The target is an AAA family ATPase from Bacillaceae, or possibly one domain of it. The binder, a nanobody, sits on a site made of a helix, a beta strand and nearby loops.

Target sequence: MDNRVNIYLISGPCGVGKSTVSKEVARMIERSVLIEGDLLNEMIVRDSELSWEERLEINWNNILSLTKNFVQYDYHVVIDYVVETEIEWFIQQLSDLNVQIKYVVLRADVAKLNERLVKRGDPHLIDRSLFLLNQFESSSLHRHYLIDASDREPYEVAEEIVLTT

Starting nanobody: DVQLVESGGGLVQAGGSLRLSCAASGFTFSERFMYWGRQAPGKGREWVSGINDDGSTTYYASSVKGRFTISRDNAKNTLYLQMNNLKPEDTALYYCATLVDPYGQPLGVRLYWGQGTQVTVSS

Predicted structure:
């Protein structure tokens, strides 16, 4: 029986190409939606008292709510967002649904991340990107799900994600 | 081939303590993030606590923070949950869990959990 809804959770450091790869993954899947986590975060227009922790909590709950809704309509869901400790909570919240969850952590060589961020006009993000890369590569929570995006076109990475079942 | 077997549950009065154990086999325990969850009668599963591979970082749901302590012994492939100051609302089936990939799906993730051990807290 191959009628389960698939949920792709795509994480990675800034500059790795996460947004481009996620769009390609969604384009390859009939009946798919793309949830861009950073865009959901922008729905909060102004709140000067909002802490980073509160912002993450709200945004993850919004992602979960949207995911559950689209799953009810039999849409496959692609989620583009940085995942730190939330994967087990996310899976647990979906445990009563008949879904298949795929977790992907994109990585690229330090030099490639640096180059991409500079070209994009975001050199101020390099330190955060390299911090996240180190966390993803060393943590037992993430390191088993790494996919290399260093010298590959986004469609090639997306094909690996979709075809690796 | 993955097996998680919980033990240590039972009946305890409010304010009491219990220590749960989870014996793990079929995977490299010392390389995996481990979790405790619970399911109260008629309710969905609730995340309780998590611990990284060497035990240096621990995580707790707000409802149990300060009362429960997660730990692990990698030499014995065993996960623990020390539960203190137990309340009737802690009554649930408690299970340990880890992330695994389904057969033949290296990117797939699911939370594999054991059969659980019952904790009942009477007033």
């Amino acid at each position: 029986m191959d009628n389960r809804v698939n949920i792709y959770l795509i994480s990675g450091p800034c500059g790795v190409g996460k947004s481009t790869v996620s769009k390609e993954v969604a384009r390859m899947i009939e009946r798919s939606v793309l949830i861009e986590g950073d865009l959901l975060n922008e729905m909060i227009v102004r709140d000067s008292e909002l802490s980073w922790e509160e912002r993450l909590e709200i945004n993850w709950n919004n992602i979960l709510s949207l995911t559950k809704n689209f799953v009810q309509y039999d849409y496959h869901v692609v989620i583009d967002y940085v995942v730190e400790t939330e994967i087990e909570w996310f899976i647990q919240q979906l445990s009563d649904l008949n879904v298949q969850i795929k977790y992907v952590v994109l990585r690229a060589d330090v030099a490639k991340l640096n180059e991409r961020l500079v070209k994009r006009g975001d050199p101020h993000l390099i330190d955060r990107s390299l911090f996240l890369l180190n966390q993803f590569e060393s943590s037992s929570l993430h390191r088993h799900y790494l996919i290399d995006a260093s010298d590959r076109e986004p469609y090639e990475v997306a094909e690996e994600i979709v075809l690796t079942t | 081939d993955v097996q998680l077997v919980e033990s240590g549950g039972g009946l305890v009065q409010a304010g009491g303590s219990l220590r749960l154990s989870c014996a793990a086999s079929g995977f490299t325990f010392s390389e995996r993030f481990m979790y405790w969850g619970r399911q109260a009668p008629g309710k969905g599963r609730e995340w309780v606590s998590g611990i990284n591979d060497d035990g240096s970082t621990t995580y707790y749901a707000s409802s149990v923070k300060g009362r429960f302590t997660i730990s692990r012994d990698n030499a014995k492939n065993t996960l623990y949950l020390q539960m203190n100051n137990l309340k009737p609302e802690d009554t649930a089936l408690y299970y340990c869990a880890t992330l695994v990939d389904p057969y033949g799906q290296p990117l797939g993730v699911r939370l594999y959990w054991g059969q659980g051990t019952q904790v009942t807290v009477s007033s």

Residues are numbered sequentially along each chain, not by an antibody scheme. Every structure and effect here is computed, and none has been confirmed by experiment. Each mutant is compared with the parent sequence, meaning the best design up to that point.

## V109I

What happens when V109 in CDR3 becomes isoleucine?

Prediction: V109I scores far below the parent sequence. V109 nestles among target I91, I101, Y103 and Y145, and its backbone hydrogen-bonds to that of I101. The mutant cannot be placed reliably, so no contacts explain why an extra methyl group costs so much in this background.

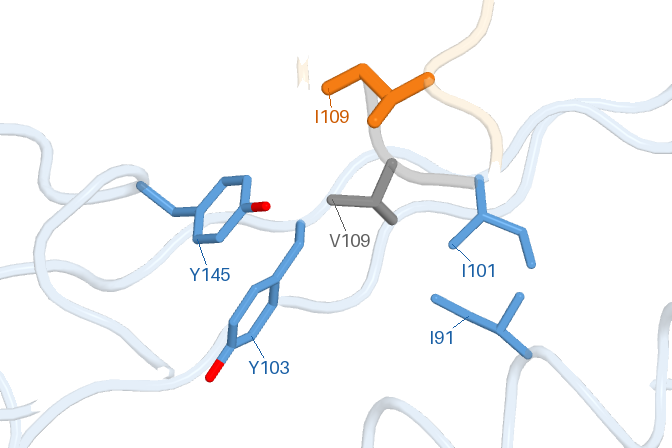
V109I laid onto the parent's pose, with the old side chain gray, the new one orange and target I91, I101, Y103 and Y145 blue. The close-ups each come from a single predicted structure, whose polar contacts are dashed; the description keeps to bonds found in a majority of the models.

## D53E

How does a longer acid in CDR2, D53E, fare?

Prediction: The effect is negative. D53 rests against target S140 and forms a salt bridge with target R143. Glutamate keeps the charge, but the mutant's modelled position is too uncertain to show what changes.

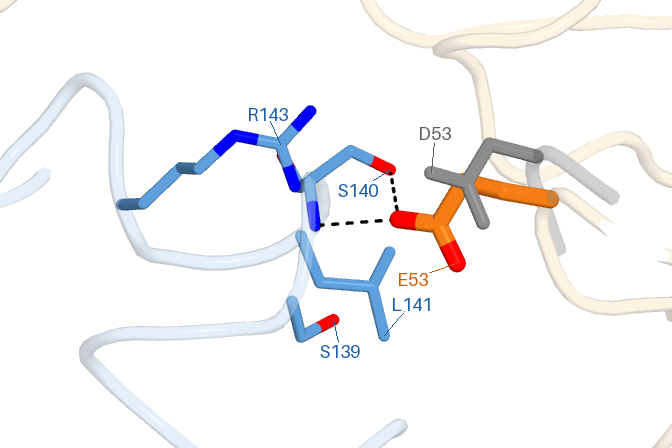
D53E beside target S139, S140, L141 and R143.

## G108V

What does adding a side chain in CDR3 with G108V do?

Prediction: The effect is large and positive, and this mutant becomes the parent sequence. Glycine only grazes target I101, K102 and Y145, whereas valine lies against target Q100. Binder F33 and L99 gain contact with target E88, and L99 with target I91, while binder L107 loses target I161. Valine favors an extended backbone, so it may steady its two neighbors as they pair with the target strand.

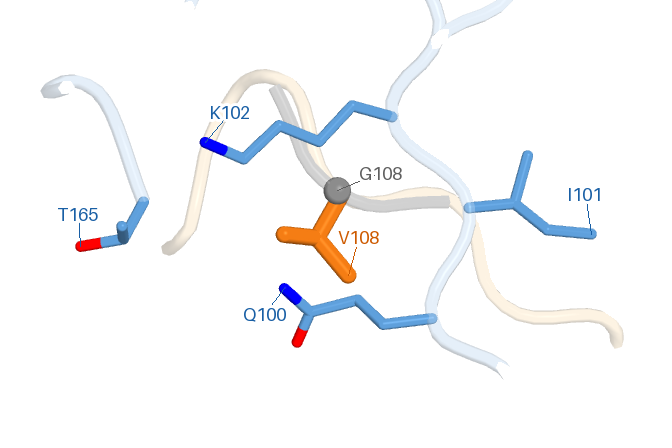
G108V with target Q100, I101, K102 and T165.

## D53E with V108

How does D53E fare with V108 in place?

Prediction: It scores about level with the parent sequence, and D53 stays. Glutamate gives up the salt bridge to target R143 but hydrogen-bonds to both the backbone and side chain of target S140. These changes may offset each other.

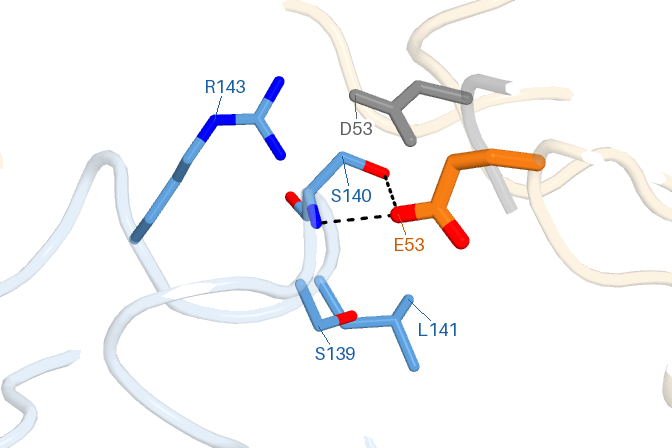
D53E in the V108 background, near target S139, S140, L141 and R143.

## F33H

What if CDR1 carries a smaller, more polar ring, through F33H?

Prediction: The effect is neutral, and the swap is not kept. Phenylalanine touches target E88 and L141, and its backbone bonds to target S140. Histidine retains only L141, which suggests that a ring against this leucine is enough.

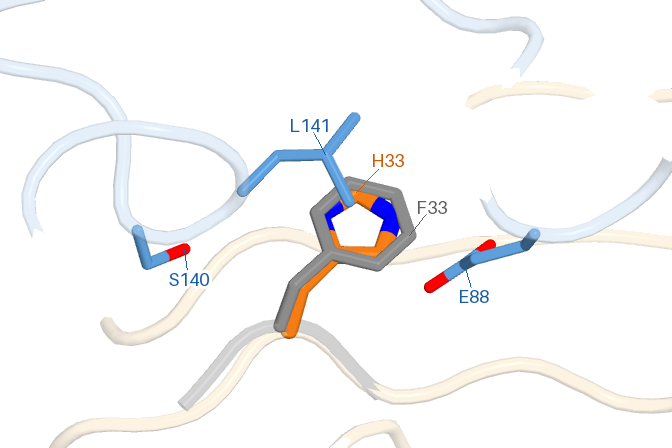
F33H near target E88, S140 and L141.

## L111Y

What comes of L111Y in CDR3?

Prediction: The mutant scores above the parent sequence and replaces it. Tyrosine keeps leucine's contacts with target I91 and Q92 and also reaches target E88, hydrogen-bonding to its backbone. Binder Y35 gains a hydrogen bond to E88 too. Fuller coverage of the helix may explain the gain.

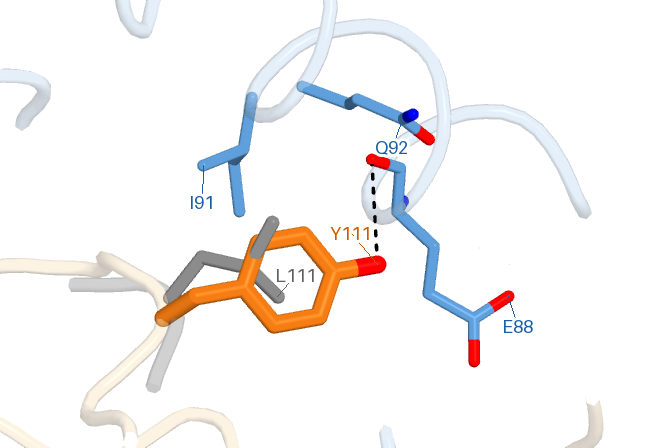
L111Y against target E88, I91 and Q92.

## Y35T

How does shrinking a CDR1 side chain with Y35T affect the design?

Prediction: The effect is positive, and T35 is carried forward. Like tyrosine, threonine touches and hydrogen-bonds to target E88. Binder F33 and N52 gain hydrogen bonds to target S140, although binder D53 loses one. A hydroxyl on a shorter side chain may let these loops settle better against the target.

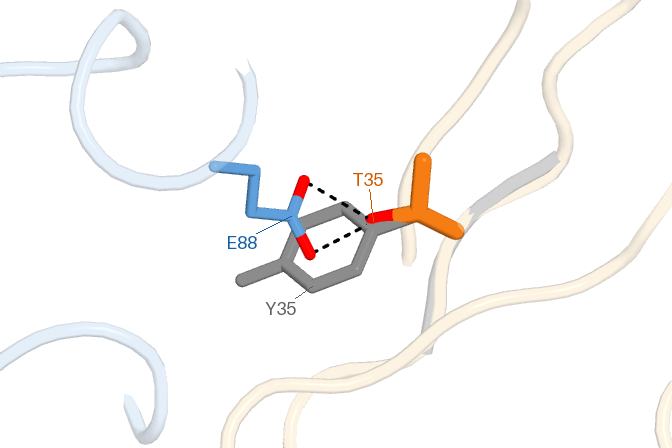
Y35T beside target E88, with the old binder laid onto the new pose.

## F33R

What does a positive charge in CDR1, from F33R, bring?

Prediction: This mutant scores far below the parent sequence. Arginine still touches target L141 and adds a salt bridge to target E88. However, binder T35 loses its packing against E88, and binder N52 its hydrogen bonds to target S140. The new ion pair seems to come at the expense of neighboring contacts.

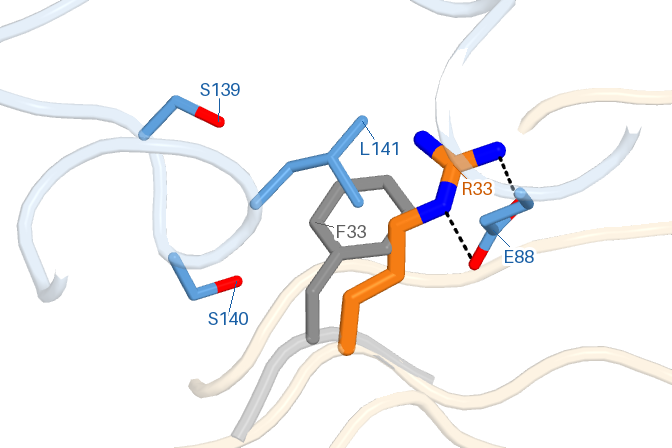
F33R among target E88, S139, S140 and L141.

## Y111L

What if Y111L restores leucine now that T35 is present?

Prediction: Little changes, and Y111 stays. In this parent, tyrosine no longer hydrogen-bonds to target E88. Both side chains cover target I91 and Q92, and leucine also touches E88, so tyrosine's earlier advantage appears to depend on its surroundings.

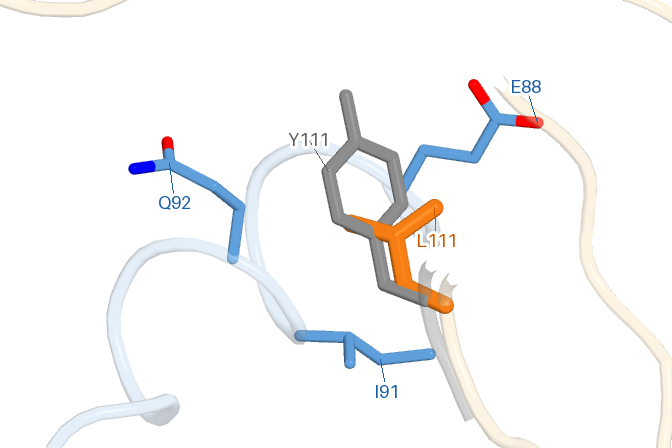
Y111L against target E88, I91 and Q92.

## L107F

Does an aromatic ring in CDR3, from L107F, make a difference?

Prediction: The mutant scores on a par with the parent sequence, which keeps L107. Both residues touch target K102, Y145 and I147 and pair their backbone with target Y103. Phenylalanine trades target T164 for target V104, apparently an even exchange.

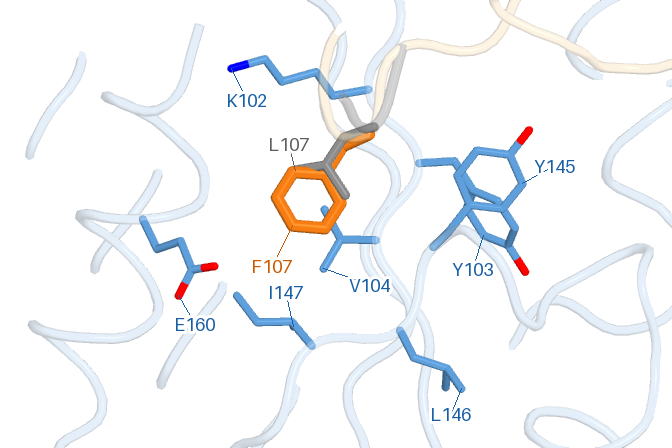
L107F with target K102, Y103, V104, Y145 and I147.

## T35I and Y59W

How do T35I in CDR1 and Y59W in CDR2 fare together?

Prediction: Their effect is strongly negative. Isoleucine still touches target E88 but has no hydroxyl to bond with it. Tryptophan reaches target T85, where tyrosine had no lasting contact, while binder N52 and D53 lose hydrogen bonds to target S140. Depriving E88 of a polar partner is a plausible cause, but neither swap is tested alone.

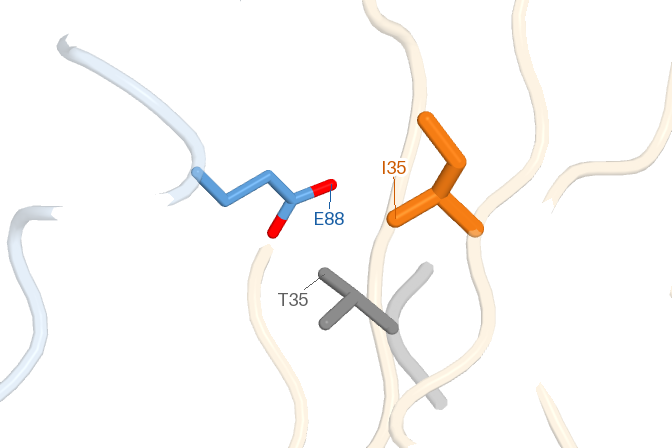
T35I beside target E88.

## F33D

What does a negative charge in CDR1, from F33D, bring?

Prediction: F33D scores far below the parent sequence. Aspartate hydrogen-bonds to target S140 but loses the ring's contact with target L141, and binder N52 lets go of S140. A short acid probably covers leucine poorly, and both charged swaps at this position disturb N52.

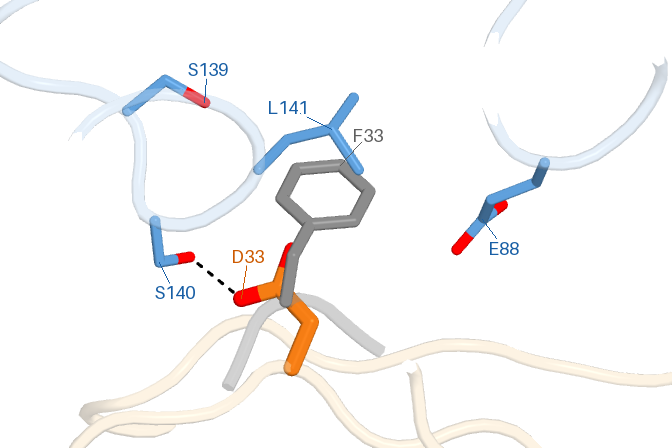
F33D among target E88, S139, S140 and L141.

## L107F and V109I

What happens when the CDR3 swaps L107F and V109I are combined?

Prediction: The pair scores above the parent sequence, and both are kept. F107 again reaches target V104, while I109 retains valine's contacts and adds target I87. Both keep their backbone bonds to the strand. Since L107F alone is neutral, I109 seems to supply the gain, perhaps by filling the hydrophobic space between helix and strand. Its large negative effect in the starting design suggests that it needs F107, the earlier swaps, or both.

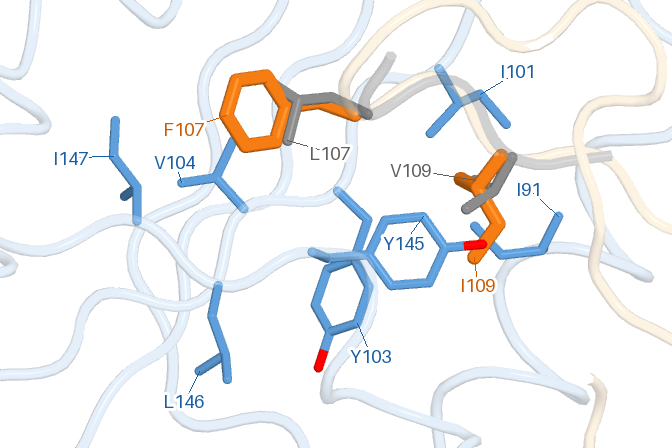
L107F and V109I with target I91, I101, Y103, V104, Y145 and I147.

## F107V

How does a small branched residue in CDR3, from F107V, compare?

Prediction: The effect is large and negative. Valine preserves the backbone bond to target Y103, still touches target K102 and V104, and picks up target T164. It loses target Y145 and I147, which both leucine and phenylalanine reach, so it is probably too short for this patch.

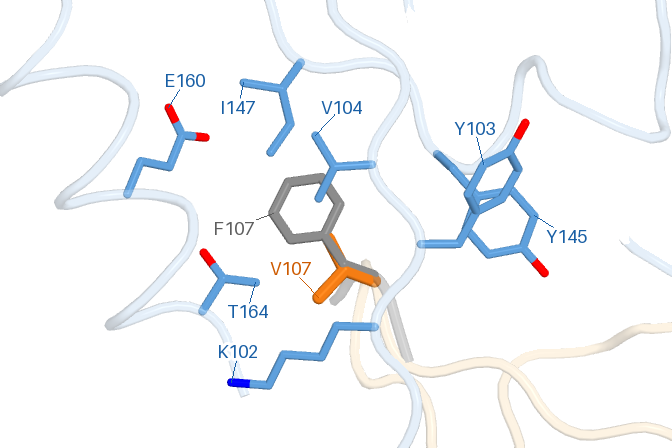
F107V with target K102, Y103, V104, Y145, I147 and T164.

## F33W and N52D

What results from pairing F33W in CDR1 with N52D in CDR2?

Prediction: The mutant scores about the same as the parent sequence and is not adopted. Tryptophan stays against target L141, but both positions lose their hydrogen bonds to target S140, which D52 only brushes. The contacts do not explain why this costs so little, and the two effects cannot be separated.

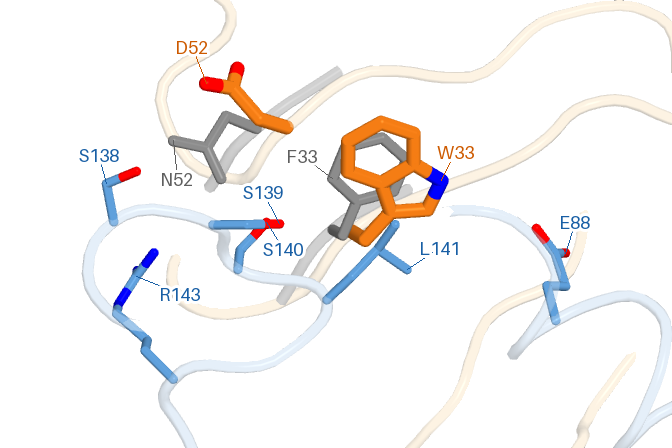
F33W and N52D near target E88, S140, L141 and R143.

## The design and its site

The best design overall carries Y35T, L107F, G108V, V109I and L111Y. It scores far above the starting nanobody, and its interface is predicted with confidence.

Its sequence: DVQLVESGGGLVQAGGSLRLSCAASGFTFSERFMTWGRQAPGKGREWVSGINDDGSTTYYASSVKGRFTISRDNAKNTLYLQMNNLKPEDTALYYCATLVDPYGQPFVIRYYWGQGTQVTVSS

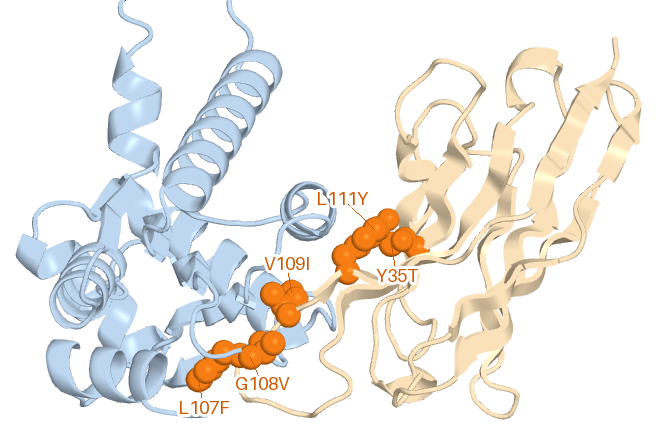
The whole complex, with the target pale blue, the binder pale orange and the side chains that differ from the start as orange spheres.

What does this target want from a binder?

The predictions favor a CDR3 that pairs its backbone with target I101 and Y103 and covers the hydrophobic surface beside them. That means leucine or phenylalanine at binder position 107, long enough to reach target Y145 and I147, and valine over glycine at 108. Binder position 109 takes a branched hydrophobic residue, with isoleucine favored only alongside the other retained swaps. At binder position 111, tyrosine or leucine covers target I91 and Q92 about equally well once T35 is present.

In the other binder loops, the predictions favor threonine at 35 to hydrogen-bond with target E88, a ring at 33 against target L141, and polar residues at 52 and 53 facing the target's S140 and R143 loop. They argue against arginine or aspartate at binder position 33, valine at 107, and the combination of T35I with Y59W.